# Substitutions in a minibinder for a cytochrome c domain protein

The target is a cytochrome c domain-containing protein from Alphaproteobacteria.

Target sequence: MRHLSTTALRPVLAGLALATVTTVAVYAEGAKPADPALANSLNPNDKTAEIDQKILDKAQAVKVEDGKYLDADGHPTFHVTDNGKKFDWYSYSGYRRYHAECHVCHGPDGMGSTYAPALKDSLKHLSYEEFIGILVGGKQDVSAAQQQVMPAFGDNKNVMCYADDLYVYLRARAAGAMGRVRPSDKEDKPEAAKKAEKECLGG

Starting binder sequence: MTREEIIEALIGIVIEYGPLPLAAKLGVPEDVEDEDEIMVKKIRSLPYEEAREILLEIARKRPGYLPESVRRRILRE

Here is the predicted structure of the unmutated complex.
């Protein structure tokens, strides 16, 4: 058609193209672990996992310290290997603690109940700090359709001494790194976990 | 329910979720080697009345631990 109006078109196109290209390139590079040993190996046949790729990418471990895996923000996260069969200690421990302390209200496998929301969904939106805050101080959510009260666990050592364990397990559920399975294979309990547990429970 | 049926239902909780849901109630150590076997042995040693009361309490207060058919049977008074 017209070959022209070159000056007005250039500034607009250049500005838009520059912004979009820069944004896409930065976002695309954030999903890959620097150390291949930290990559997750999930169960491709577990339909109960319900993988959420955005949550899984955000939860990707970038380092491990004494058997505790940490994401890019320094928050605890899971590490799953052997095609979804072997779990880091905190995921394994978190499953056990969840079903001892949380299952009565939040249902099996974080799936929710008439009393409390599905934590596998809640952990898609809660930050680590928000999760810990709710655990310590509780929460009340009352509506015309239901009344939901999360009690404060700040003084309950059977919960608070395993707060990171619970977070890592539920984060794995939210990401779909763990399905509705009882973990049977795990990394050894770290010495740091033994020490922290002893200091927390025993004083 | 018979004693054996009650014991099997309690063992089913251990198989599905591990021993920690019952550990404090039954006075069994937590996070020890062979914890499942230790808990199963403890459960199998329970007298009928004690096992029945434990299963009934679970059915009333913790309904998600049991298959629905088991829950309905023990609650049917």
């Amino acid at each position: 058609m017209r070959h022209l109006s070159t000056t007005a078109l250039r500034p607009v196109l250049a500005g838009l193209a520059l912004a979009t290209v820069t944004t896409v390139a930065v976002y695309a590079e954030g999903a890959k672990p620097a150390d291949p040993a930290l990559a997750n190996s999930l169960n491709p046949n577990d339909k109960t996992a319900e993988i959420d790729q955005k949550i899984l990418d955000k939860a990707q471990a970038v380092k491990v310290e004494d058997g505790k895996y940490l994401d890019a923000d320094g928050h605890p996260t899971f590490h799953v290997t052997d095609n979804g069969k072997k779990f880091d200690w905190y995921s394994y421990s978190g499953y056990r603690r969840y079903h001892a302390e949380c299952h009565v209200c939040h249902g099996p496998d974080g799936m929710g109940s008439t009393y409390a929301p599905a934590l596998k969904d809640s952990l898609k939106h809660l930050s680590y700090e928000e999760f810990i805050g709710i655990l310590v101080g509780g929460k009340q959510d009352v509506s015309a359709a239901q009344q939901q009260v999360m009690p404060a666990f700040g003084d309950n050592k059977n919960v608070m001494c395993y707060a990171d364990d619970l977070y890592v397990y539920l984060r794995a559920r939210a990401a779909g790194a763990m399905g509705r399975v009882r973990p049977s294979d795990k990394e050894d309990k770290p010495e740091a976990a033994k020490k922290a547990e002893k200091e927390c429970l025993g004083g | 329910m018979t004693r054996e049926e009650i014991i099997e239902a309690l063992i089913g909780i251990v198989i599905e979720y591990g021993p920690l849901p019952l550990a404090a109630k039954l006075g069994v150590p937590e996070d020890v080697e062979d914890e499942d076997e230790i808990m199963v042995k403890k459960i199998r040693s329970l007298p009928y009345e004690e096992a029945r009361e434990i299963l009934l309490e679970i059915a009333r207060k913790r309904p998600g631990y049991l298959p629905e058919s088991v829950r309905r049977r023990i609650l049917r008074e």

All structures and binding changes here come from a computational model judging predicted interfaces; none is measured.

## 1. Y17I+E35V

The binder's Tyr17, in helix 1, rests against target His99, His103 and Pro108, and its Glu35, in helix 3, forms a salt bridge with target Arg96. Does Y17I+E35V make the starting design a better or a worse binder?

Prediction: A far worse binder. The candidate has no reliable pose, and the starting design remains the parent. Losing the aromatic ring, the salt bridge or both could be responsible.

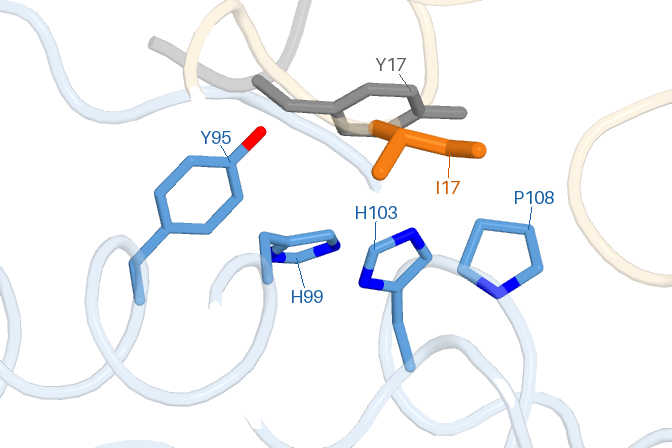
Y17I, with the old side chain in gray, the new one in orange, and target Tyr95, His99, His103 and Pro108 in blue. Each close-up shows one of several predicted models, with close polar atoms joined by dashes; the text counts only contacts that most of the models share.

## 2. L20D

Leu20, in the binder's helix 2, lies against target Arg96, Arg97 and Ala100. With L20D, is binding tightened or loosened?

Prediction: Greatly loosened, by the look of it. The model cannot place the candidate with confidence, and the parent stays. Aspartate might seem a good partner for two arginines, but this spot probably presents their hydrocarbon stems and the alanine's methyl group, where burying a charge is costly.

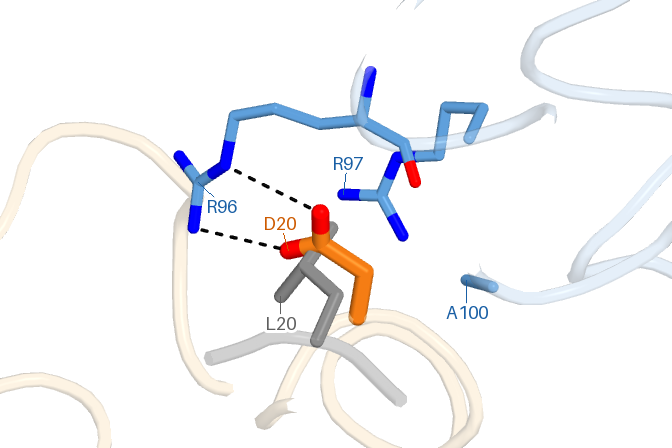
L20D beside target Arg96, Arg97 and Ala100.

## 3. I54L

Ile54, in the binder's helix 4, makes no lasting contact with the target. Gain, loss or no change from I54L?

Prediction: Gain, and this candidate becomes the parent. Leu54 has no steady target contact either, so the interface does not explain the result. Better packing within the binder is one possibility.

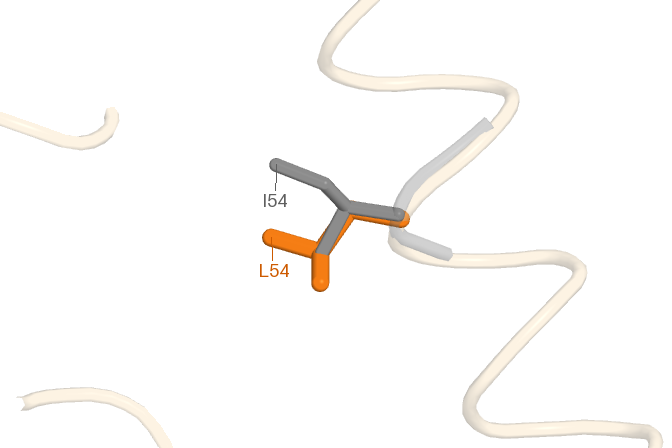
I54L, with no target residue near enough to draw.

## 4. Y17K

The binder's Tyr17 meets target His99, His103 and Pro108. Would Y17K give a stronger or a weaker binder?

Prediction: Much weaker. No dependable pose emerges, and the parent is kept. Since nothing else changes, the tyrosine itself appears to matter: a flexible, charged lysine probably cannot replace a flat surface set against histidine and proline rings.

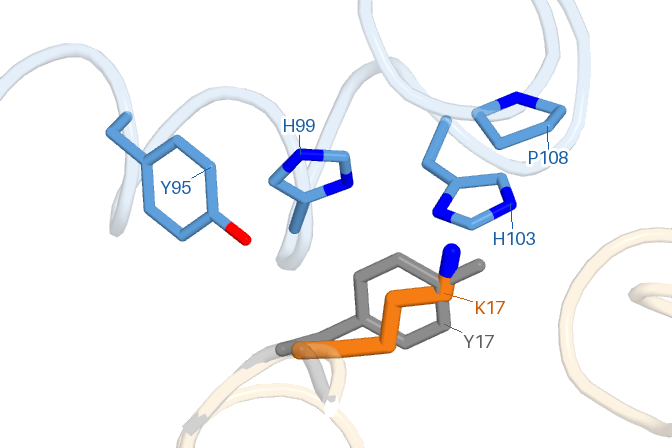
Y17K laid onto the parent's pose, with target Tyr95, His99, His103 and Pro108.

## 5. Y65R

Tyr65, in a binder loop, hydrogen-bonds to the backbone of target His99 and leans on target His103. What would you anticipate for binding from Y65R?

Prediction: A steep decline. The candidate's placement is uncertain, and the parent stands. Arginine can donate hydrogen bonds, but it likely cannot reproduce a rigid ring that both covers the surface and aims a hydroxyl at the backbone.

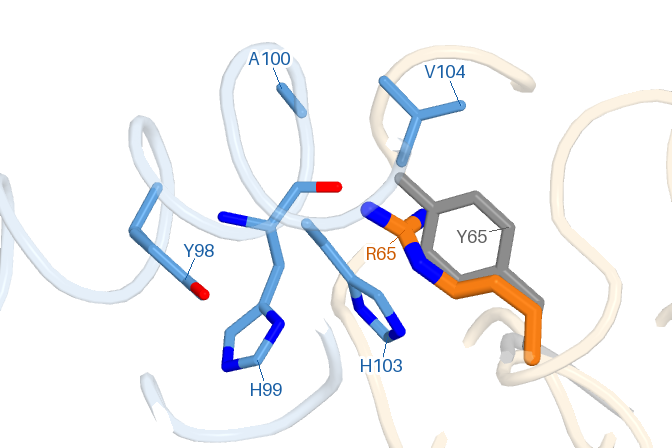
Y65R laid onto the parent's pose, with target Tyr98, His99, Ala100, His103 and Val104.

## 6. I15R

In the parent, Ile15 of helix 1 only grazes target Arg182. Does I15R turn this into a better or a worse binder?

Prediction: A better binder, and the new parent, carrying I15R alongside I54L. Arg15 makes a backbone hydrogen bond to target Arg182. Because the bond uses the backbone, the new side chain may help indirectly, perhaps by settling this part of the helix.

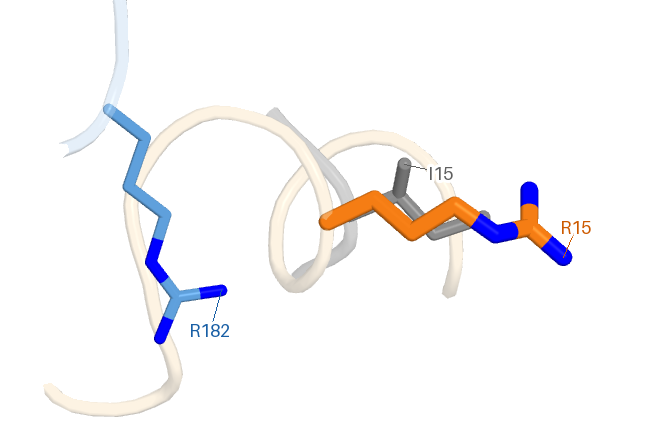
I15R beside target Arg182.

## 7. A9E+R15E

In the binder's helix 1, Ala9 has no steady target contact, while Arg15 makes the backbone hydrogen bond to target Arg182. With A9E+R15E, is binding tightened or loosened?

Prediction: Loosened a great deal, it seems, so the parent is unchanged. Glu9 finds no lasting partner, and Glu15 merely brushes target Arg182 despite their opposite charges. The lost hydrogen bond may contribute, as may extra negative charge on an already acidic helix, but the two substitutions cannot be separated.

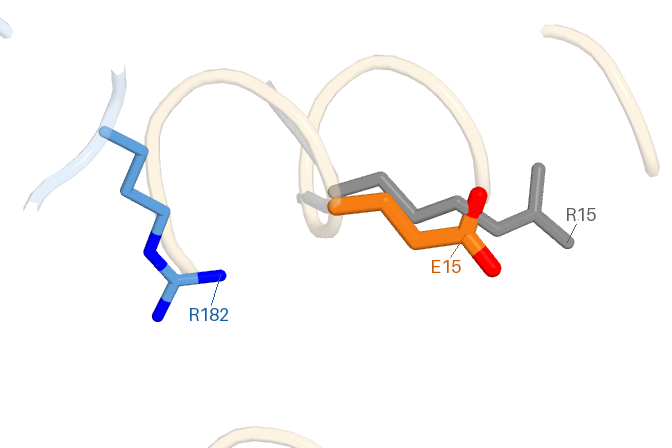
R15E beside target Arg182.

## 8. E30N+E35D

The binder's loop residue Glu30 forms a salt bridge with target Arg97, and its Glu35 forms one with target Arg96. Gain, loss or no change from E30N+E35D?

Prediction: Essentially no change, and the parent is retained. Both salt bridges disappear, leaving Asp35 without a steady partner. Binder Asp31 also loses its bridges to those arginines, though it escapes the like charge of target Glu197.

In exchange, Asn30 makes a backbone hydrogen bond to target Arg97 and a hydrogen bond to target Asn158. Binder Val32 gains a backbone hydrogen bond to target Arg96, and binder Asp34 touches and hydrogen-bonds to target Tyr92. The new contacts seem to offset the lost ones.

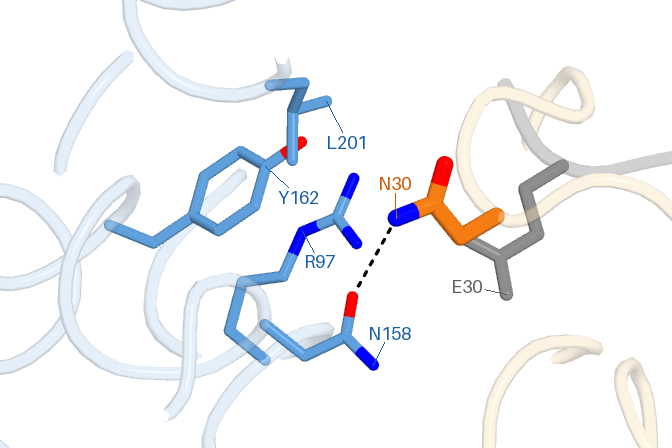
E30N with target Arg97, Asn158, Tyr162 and Leu201.

## 9. L20F

The parent's Leu20 sits against target Arg96 and Arg97. If L20F were made, would you call the result stronger or weaker?

Prediction: Far weaker. The model finds no convincing pose, and the parent stays. Phenylalanine is also nonpolar, so the likely problem is a ring too bulky for the space.

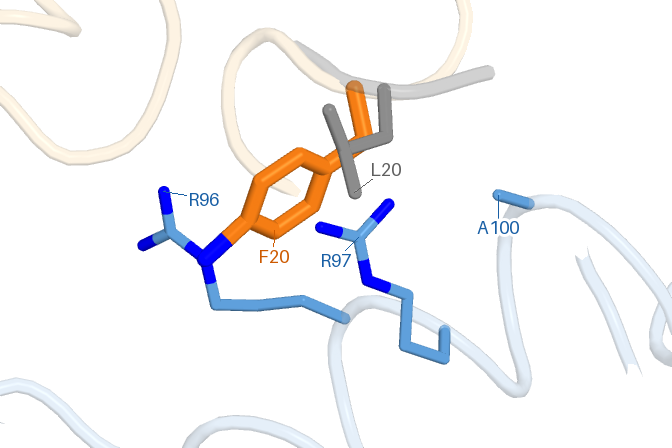
L20F with target Arg96, Arg97 and Ala100.

## 10. L20Q

Binder Leu20 still contacts target Arg96 and Arg97. If you tried L20Q, what outcome would you anticipate?

Prediction: A large decline, with no trustworthy pose and no change of parent. Glutamine is close to leucine in size but polar. Together with the aspartate and phenylalanine results, this suggests the site needs a side chain both nonpolar and modest in bulk.

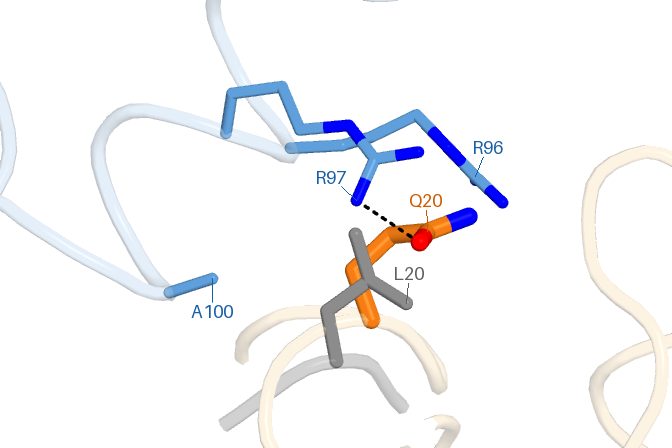
L20Q with target Arg96, Arg97 and Ala100.

## 11. Y17T+P21L

Binder Tyr17 lies on target His99, His103 and Pro108, and binder Pro21, in helix 2, also touches that His99. Does Y17T+P21L yield a better or a worse binder?

Prediction: A much worse binder. Its pose is unresolved, and the parent is kept. Removing the tyrosine ring could be enough, as Y17K suggests, although the larger Leu21 may also crowd the interface.

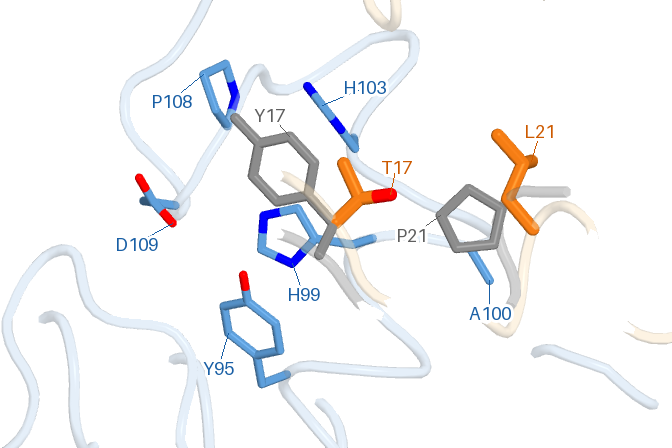
Y17T+P21L with target Tyr95, His99, Ala100, His103, Pro108 and Asp109.

## 12. L20V+P21A

In the binder's helix 2, Leu20 meets target Arg96 and Arg97, and Pro21 meets target His99. With L20V+P21A, is binding tightened or loosened?

Prediction: Greatly tightened, by the look of it, and both substitutions pass into the new parent. The pose shifts: Val20 nestles against target Arg96, Arg97 and Ala100, and Ala21 also touches that Ala100. Binder Glu16 now lies against target His103, hydrogen-bonding to it through both backbone and side chain.

The binder gives up backbone hydrogen bonds from Val14 to target Arg182 and from Glu16 to target Tyr95, along with Tyr17's contact with target His99. Smaller side chains plausibly let helix 2 seat more snugly, but neither substitution can be credited alone.

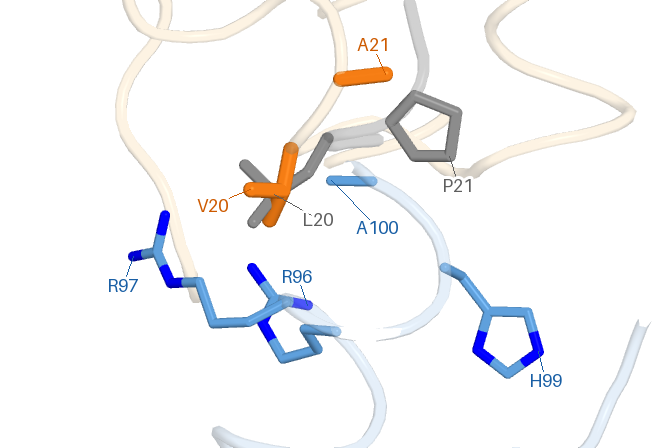
L20V+P21A with target Arg96, Arg97, His99 and Ala100.

## 13. I38E

Ile38, in the binder's helix 3, has no persistent target contact. Gain, loss or no change from I38E?

Prediction: A large loss, so the parent stands. Glu38 also lacks a steady target contact, yet the binder adopts a different pose. Direct contacts offer no explanation; the charge may disturb the packing that positions helix 3.

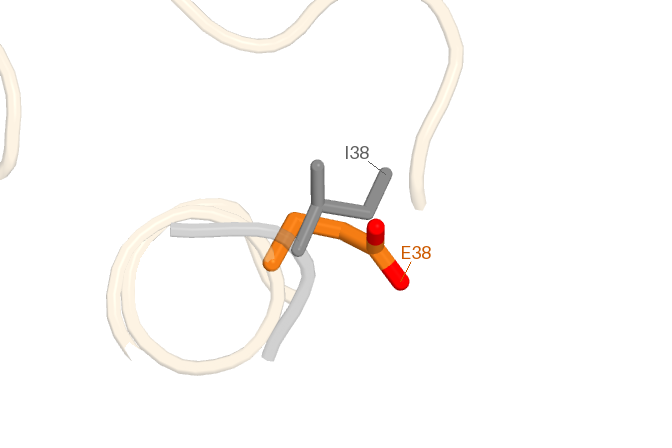
I38E, with the parent laid onto the new pose and no target residue near enough to draw.

## 14. D31A

In the current parent, loop residue Asp31 rests on target Trp89 and Tyr92, hydrogen-bonds to that tyrosine, and forms a salt bridge with target Lys186. Would D31A leave the binder stronger or weaker?

Prediction: Much weaker, and the parent is retained. Ala31 holds no steady contact, and the pose changes. The carboxylate probably anchors this loop through polar interactions that a methyl group cannot make.

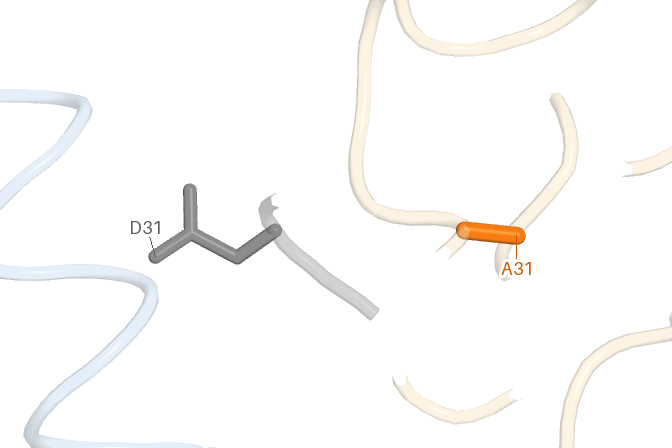
D31A, with the parent laid onto the new pose and no target residue close enough to show.

## 15. E16Y

Glu16, in the binder's helix 1, presses against target His103 and hydrogen-bonds to it through backbone and side chain. What would you expect from E16Y?

Prediction: A sharp decline. The candidate cannot be placed reliably, and the parent stays. Tyrosine likely loses the carboxylate's hydrogen bond and may be too large for this position.

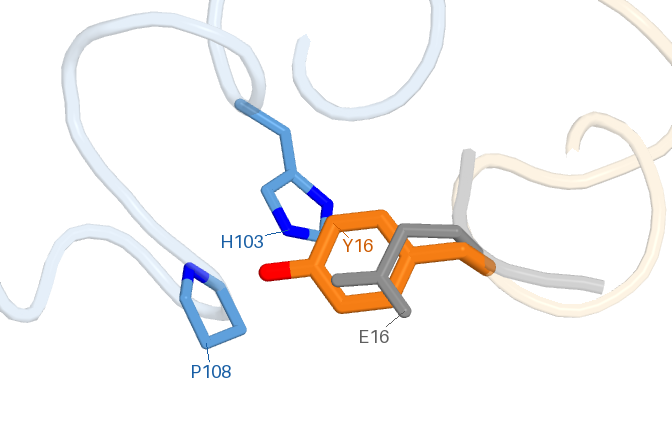
E16Y laid onto the parent's pose, with target His103 and Pro108.

## Which design comes out best?

Candidate 12, carrying I15R+L20V+P21A+I54L, has a confidently modelled interface and is predicted to bind far better than the starting design.

Final sequence: MTREEIIEALIGIVREYGPVALAAKLGVPEDVEDEDEIMVKKIRSLPYEEARELLLEIARKRPGYLPESVRRRILRE

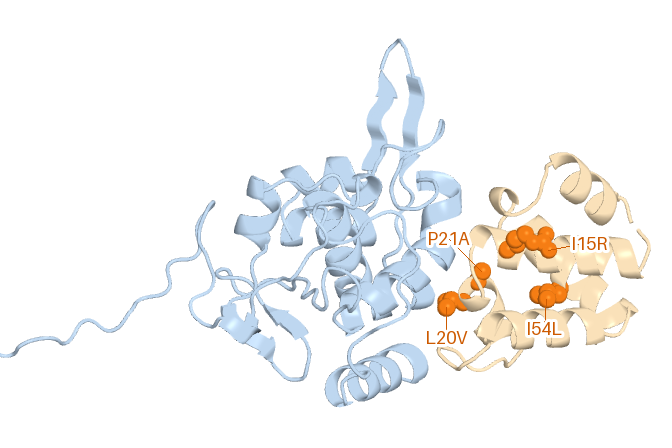
The whole final complex, with the target pale blue, the binder pale orange, and side chains that differ from the start as orange spheres.

## What does this target want from a binder?

The predictions favor compact, nonpolar side chains against target Arg96, Arg97 and Ala100, best supplied here by binder Val20 and Ala21 together. They also favor tyrosines at binder positions 17 and 65. In the final design, Tyr17 covers target His103 and Val104, while Tyr65 touches that Val104 and hydrogen-bonds to the backbone of target Ala100.

Acidic binder residues supply the surrounding polar contacts. Single substitutions support keeping Glu16 for target His103, and Asp31 for target Tyr92 and Lys186. Salt bridges also join Glu30 to target Arg97, Glu35 to target Arg96 and Arg182, and Asp36 to target Arg182, although Glu30 and Glu35 are jointly replaceable in the earlier pose. Binder Arg15, Ile38 and Leu54 are favored without steady contacts in the final interface, so their effects may be indirect.

The predictions argue against charged, polar or bulky residues at binder position 20, replacing either interface tyrosine, and assuming that an acid will help merely because a target arginine is near.